# Mutations in a minibinder against thioredoxin

The target was thioredoxin from Alphaproteobacteria.

Target sequence: MSTIKTIGDDDFAPLEAQTGDAPLLLIFSATWCGPCKALAPTLEDIADVYTPSVAFARIDIEQAPGLAERFGVRTVPTLVLRRGGQDKLRHVGVLTRTKLAAMLDEACQEPQA

Starting binder sequence: NREKKEKLEKLSEEDFAKIAEIFREKLEKGVSRRTALYLKNFLDIFEDYRNGKLEESARQQLVDNLGDAIDEKIEKIILDFLRNR

Every structure and binding effect described here was computed rather than measured.

## Binder helix 3 and the loop after helix 4

The Arg34Lys variant was predicted to bind less strongly than the starting design. The mutation, in the binder's third helix, kept a positive charge but exchanged a broad guanidinium group for a compact amine. Neither design could be placed on the target with confidence, so there were no contacts to explain the difference. Arginine was kept.

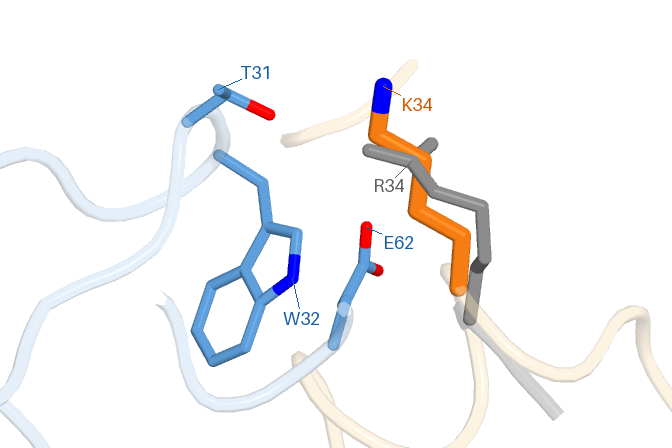
Arg34Lys beside target Thr31, Trp32 and Glu62, with the old side chain in gray, the new one in orange and target residues in blue. Here and below, any dashes link polar atoms that lie close in one sampled model; some don't hold up in repeat predictions, and the text doesn't count them.

The predicted effect of Asp44Tyr + Ile70Pro on affinity was highly beneficial. The binder now had a defined position on the target, in which its Tyr44, on helix 3, lay against target Arg74 and Thr75, while its Pro70, in a loop, only grazed target Trp32. The aromatic ring may have supplied useful packing surface, and the proline may have stiffened the loop, but the mutations came together and neither could be credited alone. Both were carried forward in the best design so far.

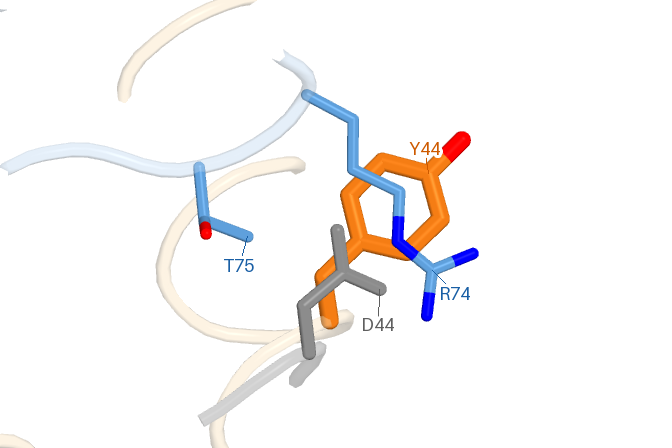
Asp44Tyr with target Arg74 and Thr75.

Arg34Glu was modelled as very unfavorable for binding the target. In the best design so far, binder Arg34 hydrogen-bonded to target Thr31, rested against Trp32 and Glu62, and formed a salt bridge with that glutamate. The replacement still touched Trp32 and Glu62, but it lost both polar interactions and brought two negative charges close together. Binder Asn65 also lost contact with target Pro35. Repulsion was a likely cause, although the earlier lysine result suggested that arginine's shape or hydrogen bonding mattered as well as its charge.

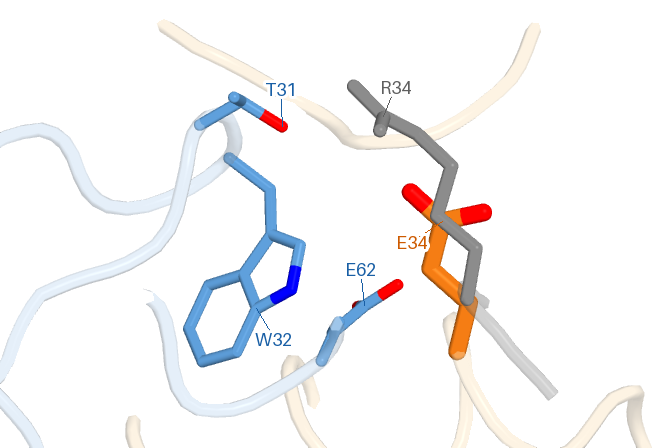
Arg34Glu with target Thr31, Trp32 and Glu62.

## Around target Trp32 and Pro35

The Leu37Ile + Asp64Met variant was expected to bind the target far less tightly than the best design so far. Binder Leu37 had reached both Trp32 and Glu62 of the target, whereas isoleucine reached only Trp32. On helix 4, Met64 kept the aspartate's contacts with target Gly34 and Pro35 and extended to Ala38. Elsewhere, binder Gln61 picked up target Gly93, and binder Asp68 stopped packing against target Lys37. Isoleucine branches closer to the backbone than leucine and may have fitted poorly, or the loss of the acidic side chain may have mattered. The two effects could not be separated, and both mutations were dropped.

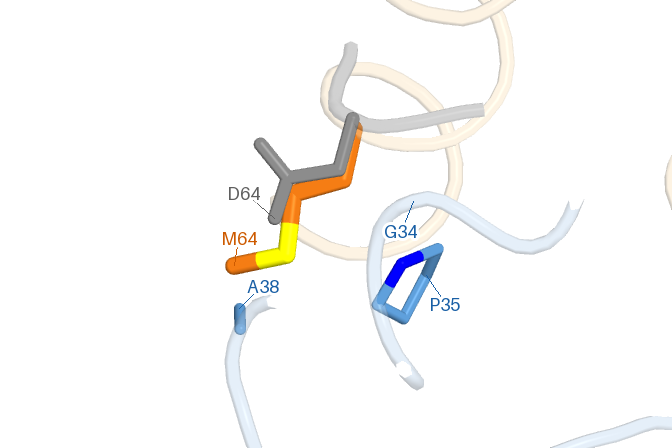
Asp64Met with target Gly34, Pro35 and Ala38.

Next came Asn65Met, which badly hurt predicted binding. Binder Asn65, on helix 4, had sat against target Pro35, and with methionine there the complex no longer had a reliable modelled arrangement. That modest contact hardly explained so large an effect. Possibly a longer, nonpolar side chain could not be accommodated where the helix approached the target.

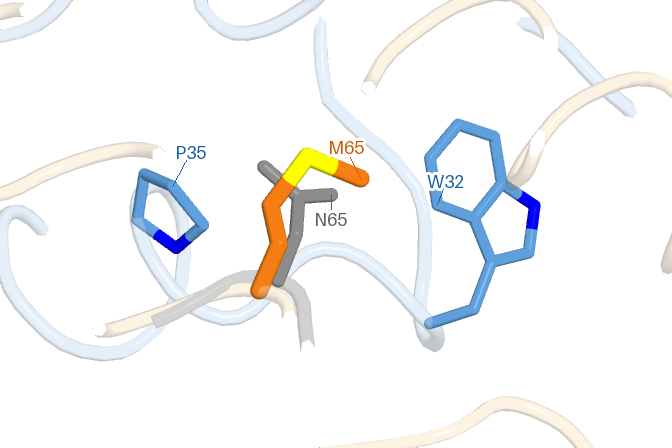
Asn65Met with target Trp32 and Pro35.

The Arg34His + Asn65Phe variant probably bound less strongly, according to the prediction. Binder His34 stayed against target Trp32 and Glu62 and hydrogen-bonded to the latter, but the salt bridge and the hydrogen bond to target Thr31 were gone. Its neighbor in the binder, Arg33, also lost a hydrogen bond to the Glu62 backbone. Binder Phe65 retained contact with target Pro35 and added Trp32. Histidine is short and mostly uncharged at neutral pH, which plausibly made it a poor substitute for arginine, but the bulky phenylalanine could also have been responsible. Neither was kept.

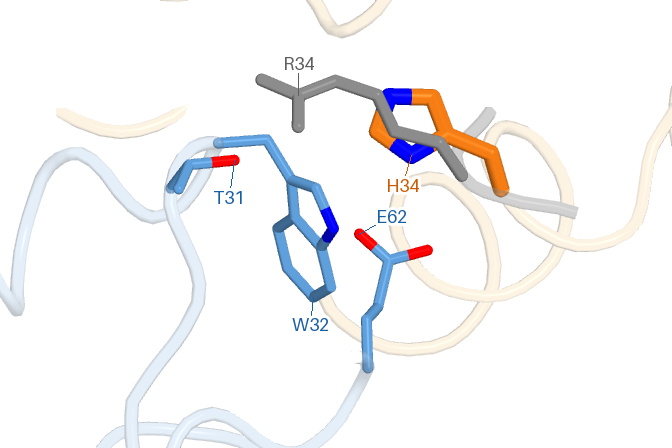
Arg34His with target Thr31, Trp32 and Glu62.

For Asn41Leu, the computed effect on affinity was severely detrimental. Binder Asn41, on helix 3, had nestled against target Trp32 and Thr75 while hydrogen-bonding to the backbone of Val76. The leucine variant could not be docked with any confidence. Leucine is close to asparagine in size and branching, but its side chain cannot form hydrogen bonds, so the result pointed to the amide as the important feature. Covering a polar backbone group without offering it a partner is generally costly.

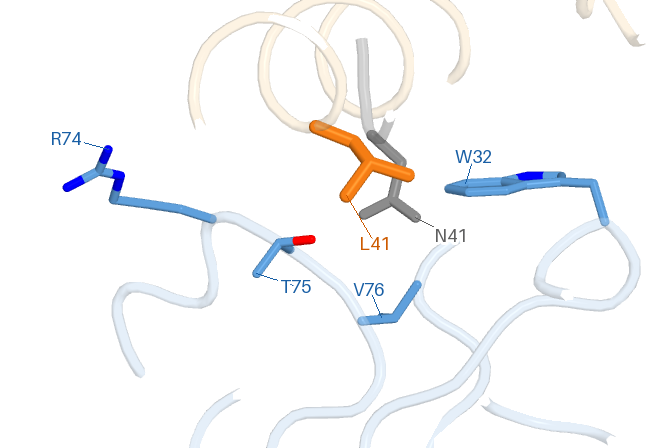
Asn41Leu with target Trp32, Arg74, Thr75 and Val76.

Against this target, Tyr38Gln was predicted to be unfavorable. Both side chains touched target Trp32, and binder Pro70 gained packing against that tryptophan too. Other contacts fell away, however: binder Arg33 lost its hydrogen bond to the target's Glu62 backbone, binder Gln61 left target Pro35, and binder Asp64 left target Gly34. A flexible glutamine may have supported the indole less well than a flat aromatic ring did, allowing the binder to shift. Tyrosine stayed.

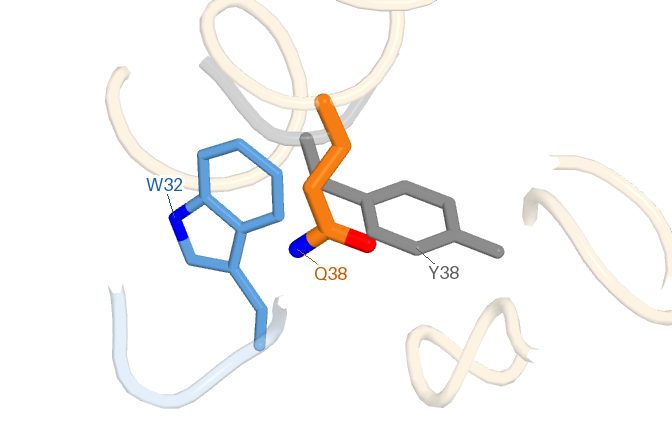
Tyr38Gln with target Trp32.

The Asn41Pro variant was expected to hold the target much less tightly than the best design so far. The amide that had bonded to the backbone of target Val76 was removed, and no dependable binding geometry emerged. Proline also lacks the backbone NH needed for regular helical hydrogen bonding, so it may have distorted helix 3. Since leucine had fared badly as well, distortion was unlikely to be the whole explanation.

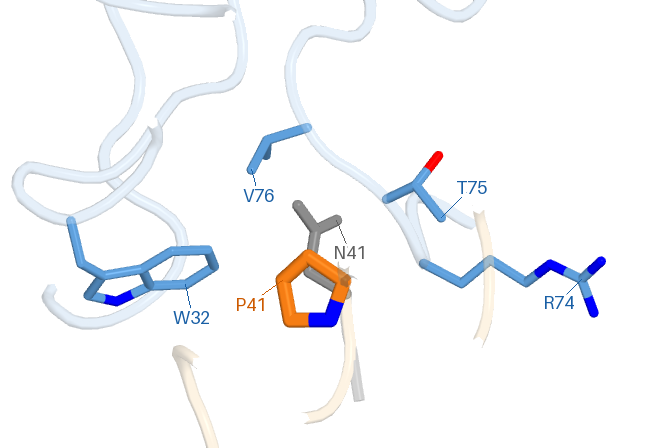
Asn41Pro, laid onto the earlier design's pose, with target Trp32, Arg74, Thr75 and Val76.

## Helix 3 between target Arg74 and Glu62

Tyr44Asn followed, and it helped predicted binding to the target. Binder Tyr44 had simply leaned on target Arg74 and Thr75. Asparagine preserved both contacts and added hydrogen bonds to the backbone and side chain of Arg74. This part of the target loop therefore seemed to reward a well-placed polar group more than a large ring. Unlike the starting aspartate, an amide can donate hydrogen bonds as well as accept them, although those two residues were never compared in isolation. The Asn44 variant became the best design so far.

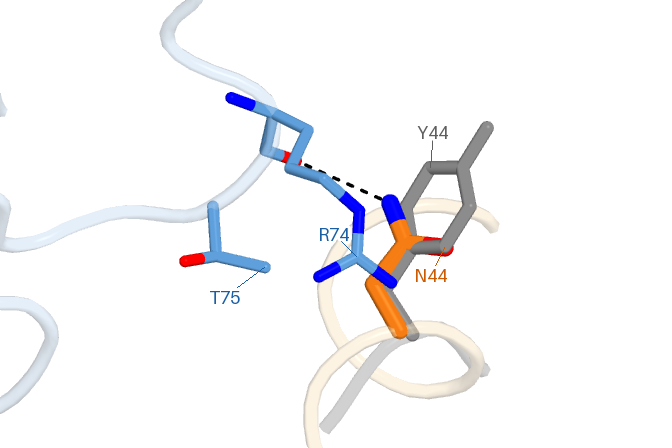
Tyr44Asn with target Arg74 and Thr75.

By the calculation, the Leu37His variant probably bound far less strongly. Histidine kept the leucine's contacts with target Trp32 and Glu62 and even added a hydrogen bond to Glu62. At the same time, binder Arg34 lost both its packing and its salt bridge with that glutamate. Farther away, binder Gln61 parted from target Val94, and binder Asp68 met target Gly34. The histidine appeared to compete with the arginine, one helical turn away, for the same partner, gaining a hydrogen bond at the expense of a more valuable interaction. Leucine was retained.

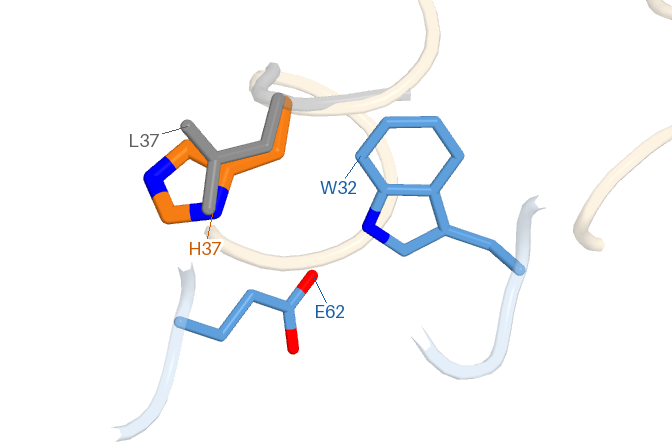
Leu37His with target Trp32 and Glu62.

Essentially no effect on affinity was expected from Arg33Lys. Binder Arg33 had hydrogen-bonded to the backbone of target Glu62, whereas lysine made no persistent contact with the target. Binder Asn44 also lost its bond to the side chain of target Arg74. These bonds apparently contributed little, perhaps because water could readily replace them. With no clear gain, the design kept Arg33.

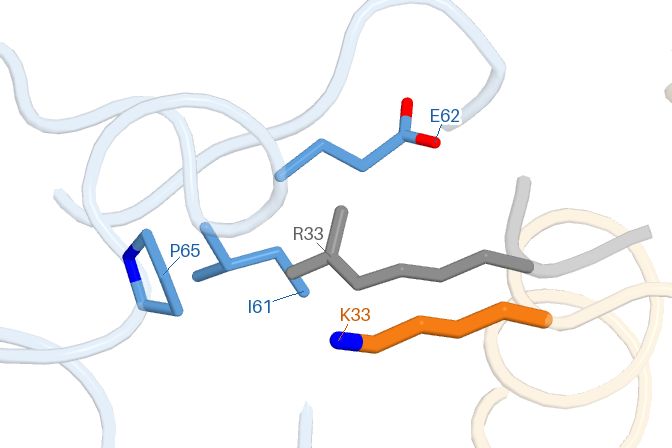
Arg33Lys with target Ile61, Glu62 and Pro65.

Asn41Arg was computed to be strongly unfavorable for the interaction. Binder Asn41 had been touching target Trp32 and bonding to the Val76 backbone, and the arginine variant had no trustworthy placement. Arginine has plenty of hydrogen-bond donors, so polarity alone seemed insufficient here. More likely, the site required a short, neutral side chain that held its polar group at just the distance of the target backbone.

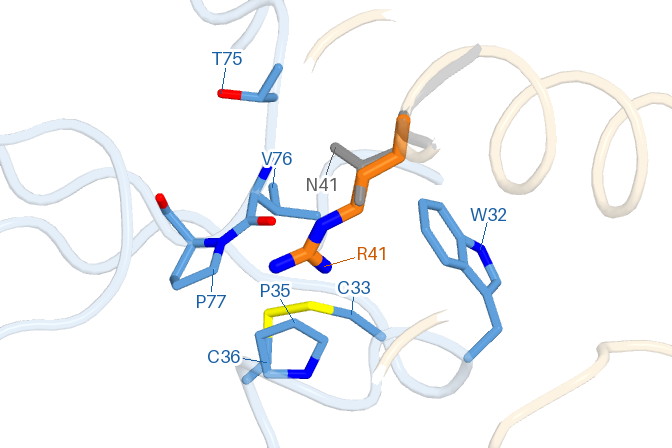
Arg in place of binder Asn41 (Asn41Arg), laid onto the earlier design's pose, with target Trp32, Cys33, Pro35, Cys36, Thr75, Val76 and Pro77.

The Asn41Leu variant, made this time with Asn44 present, was expected to bind far less tightly than the best design so far. Once again, removing the side chain that touched target Trp32 and bonded to Val76 left the binder's position uncertain. The polar contacts available to binder Asn44 evidently could not compensate, and Asn41 remained.

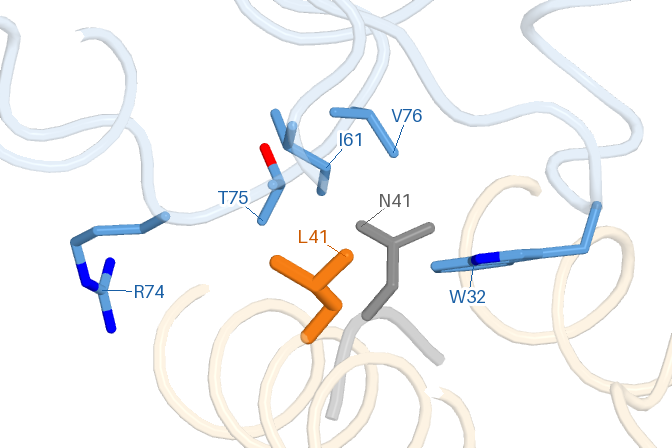
Asn41Leu with target Trp32, Ile61, Arg74, Thr75 and Val76.

## Helix 4 and the surroundings of target Trp32

Then there was Asn65Tyr, which greatly weakened predicted binding. Where binder Asn65 had touched only target Pro35, tyrosine spread across Trp32, Cys33 and Pro35 and hydrogen-bonded to the Val76 backbone. Meanwhile, binder Leu37 lost target Glu62, and binder Asn44 lost its hydrogen bonds to target Arg74. The ring may have acted as a wedge, making contacts of its own while displacing helix 3. That reading agreed with the poor results for the variants carrying methionine or phenylalanine here, and asparagine was kept.

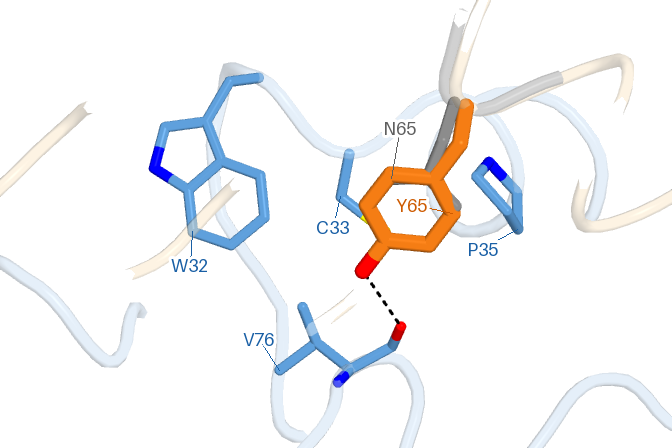
Asn65Tyr with target Trp32, Cys33, Pro35 and Val76.

The Gln61Met variant was predicted to bind more strongly. Binder Met61, on helix 4, lay against the same target residues as the glutamine had, namely Pro35, Gly93 and Val94, while binder Asn44 lost its contact with target Thr75. The gain therefore seemed to come from the character of the packing. Methionine has a similar reach to glutamine but can cover a largely nonpolar patch without the cost of stripping water from an amide. This variant became the best design so far.

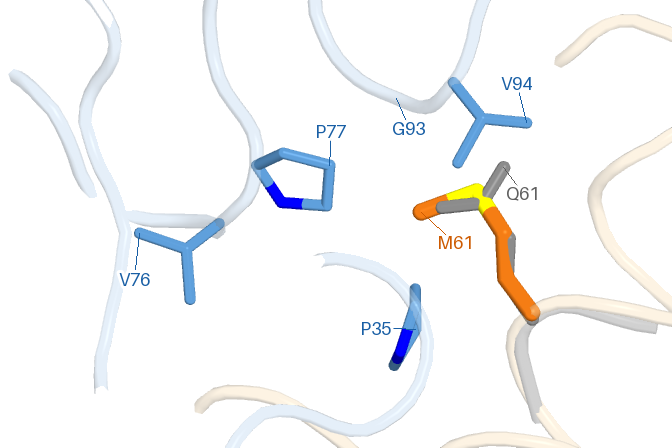
Gln61Met with target Pro35, Val76, Pro77, Gly93 and Val94.

For Tyr38Phe, no appreciable effect on affinity was predicted. Phenylalanine rested against target Trp32 just as tyrosine had. Taken with the poorer glutamine variant, this suggested that the aromatic ring did the work and the hydroxyl was dispensable. The mutation was not carried forward.

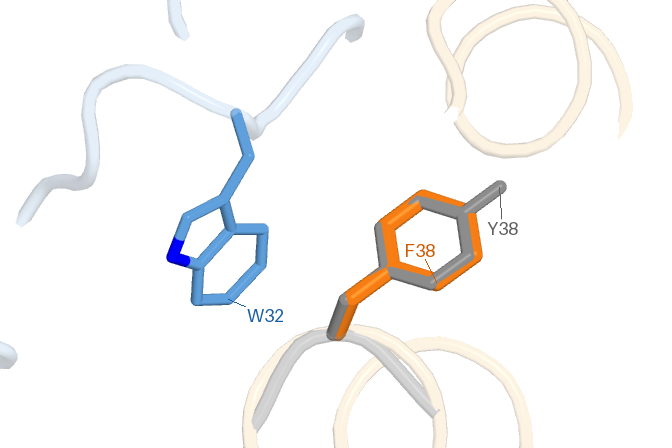
Tyr38Phe with target Trp32.

## The interface as a whole

The best design overall carried Asp44Asn + Gln61Met + Ile70Pro relative to the start. It ranked far above the starting design in predicted binding, and its interface was modelled with confidence.

Final binder sequence: NREKKEKLEKLSEEDFAKIAEIFREKLEKGVSRRTALYLKNFLNIFEDYRNGKLEESARQMLVDNLGDAPDEKIEKIILDFLRNR

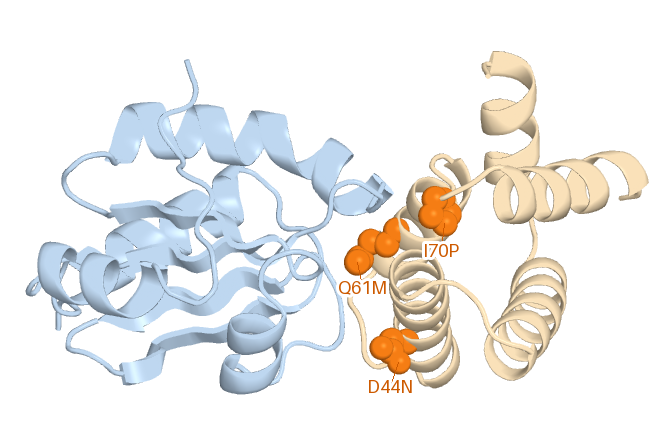
The whole final complex, with the target in pale blue, the binder in pale orange and the side chains that differ from the start as orange spheres.

On helix 3, the predictions favored a cluster of side chains around target Trp32: an arginine at binder position 34 to pair with target Glu62, a leucine at 37 that left that pair undisturbed, and an aromatic ring at 38. They also favored asparagines at 41 and 44 to hydrogen-bond with the target backbone at Val76 and Arg74, respectively. Position 41 tolerated none of the replacements tried, whereas position 33 accepted either arginine or lysine.

On helix 4, the preference was for methionine at 61, over target Pro35, Gly93 and Val94, and a small asparagine at 65. Binder Asp64, against target Gly34 and Pro35, and the loop residue Pro70 were tested only in paired mutations, so their individual value remained uncertain. Binder Ile45 touched target Thr75, and binder Glu55 and Asp68 formed salt bridges with target Lys99 and Lys37, respectively, but these positions were never varied.

The predictions argued against a negative charge at binder position 34, loss of the ring at 38 or the amide at 41, and bulk at 65. Above all, they favored side chains that suited their own patch of thioredoxin without disturbing the binder's main contacts around target Trp32, Glu62 and Val76.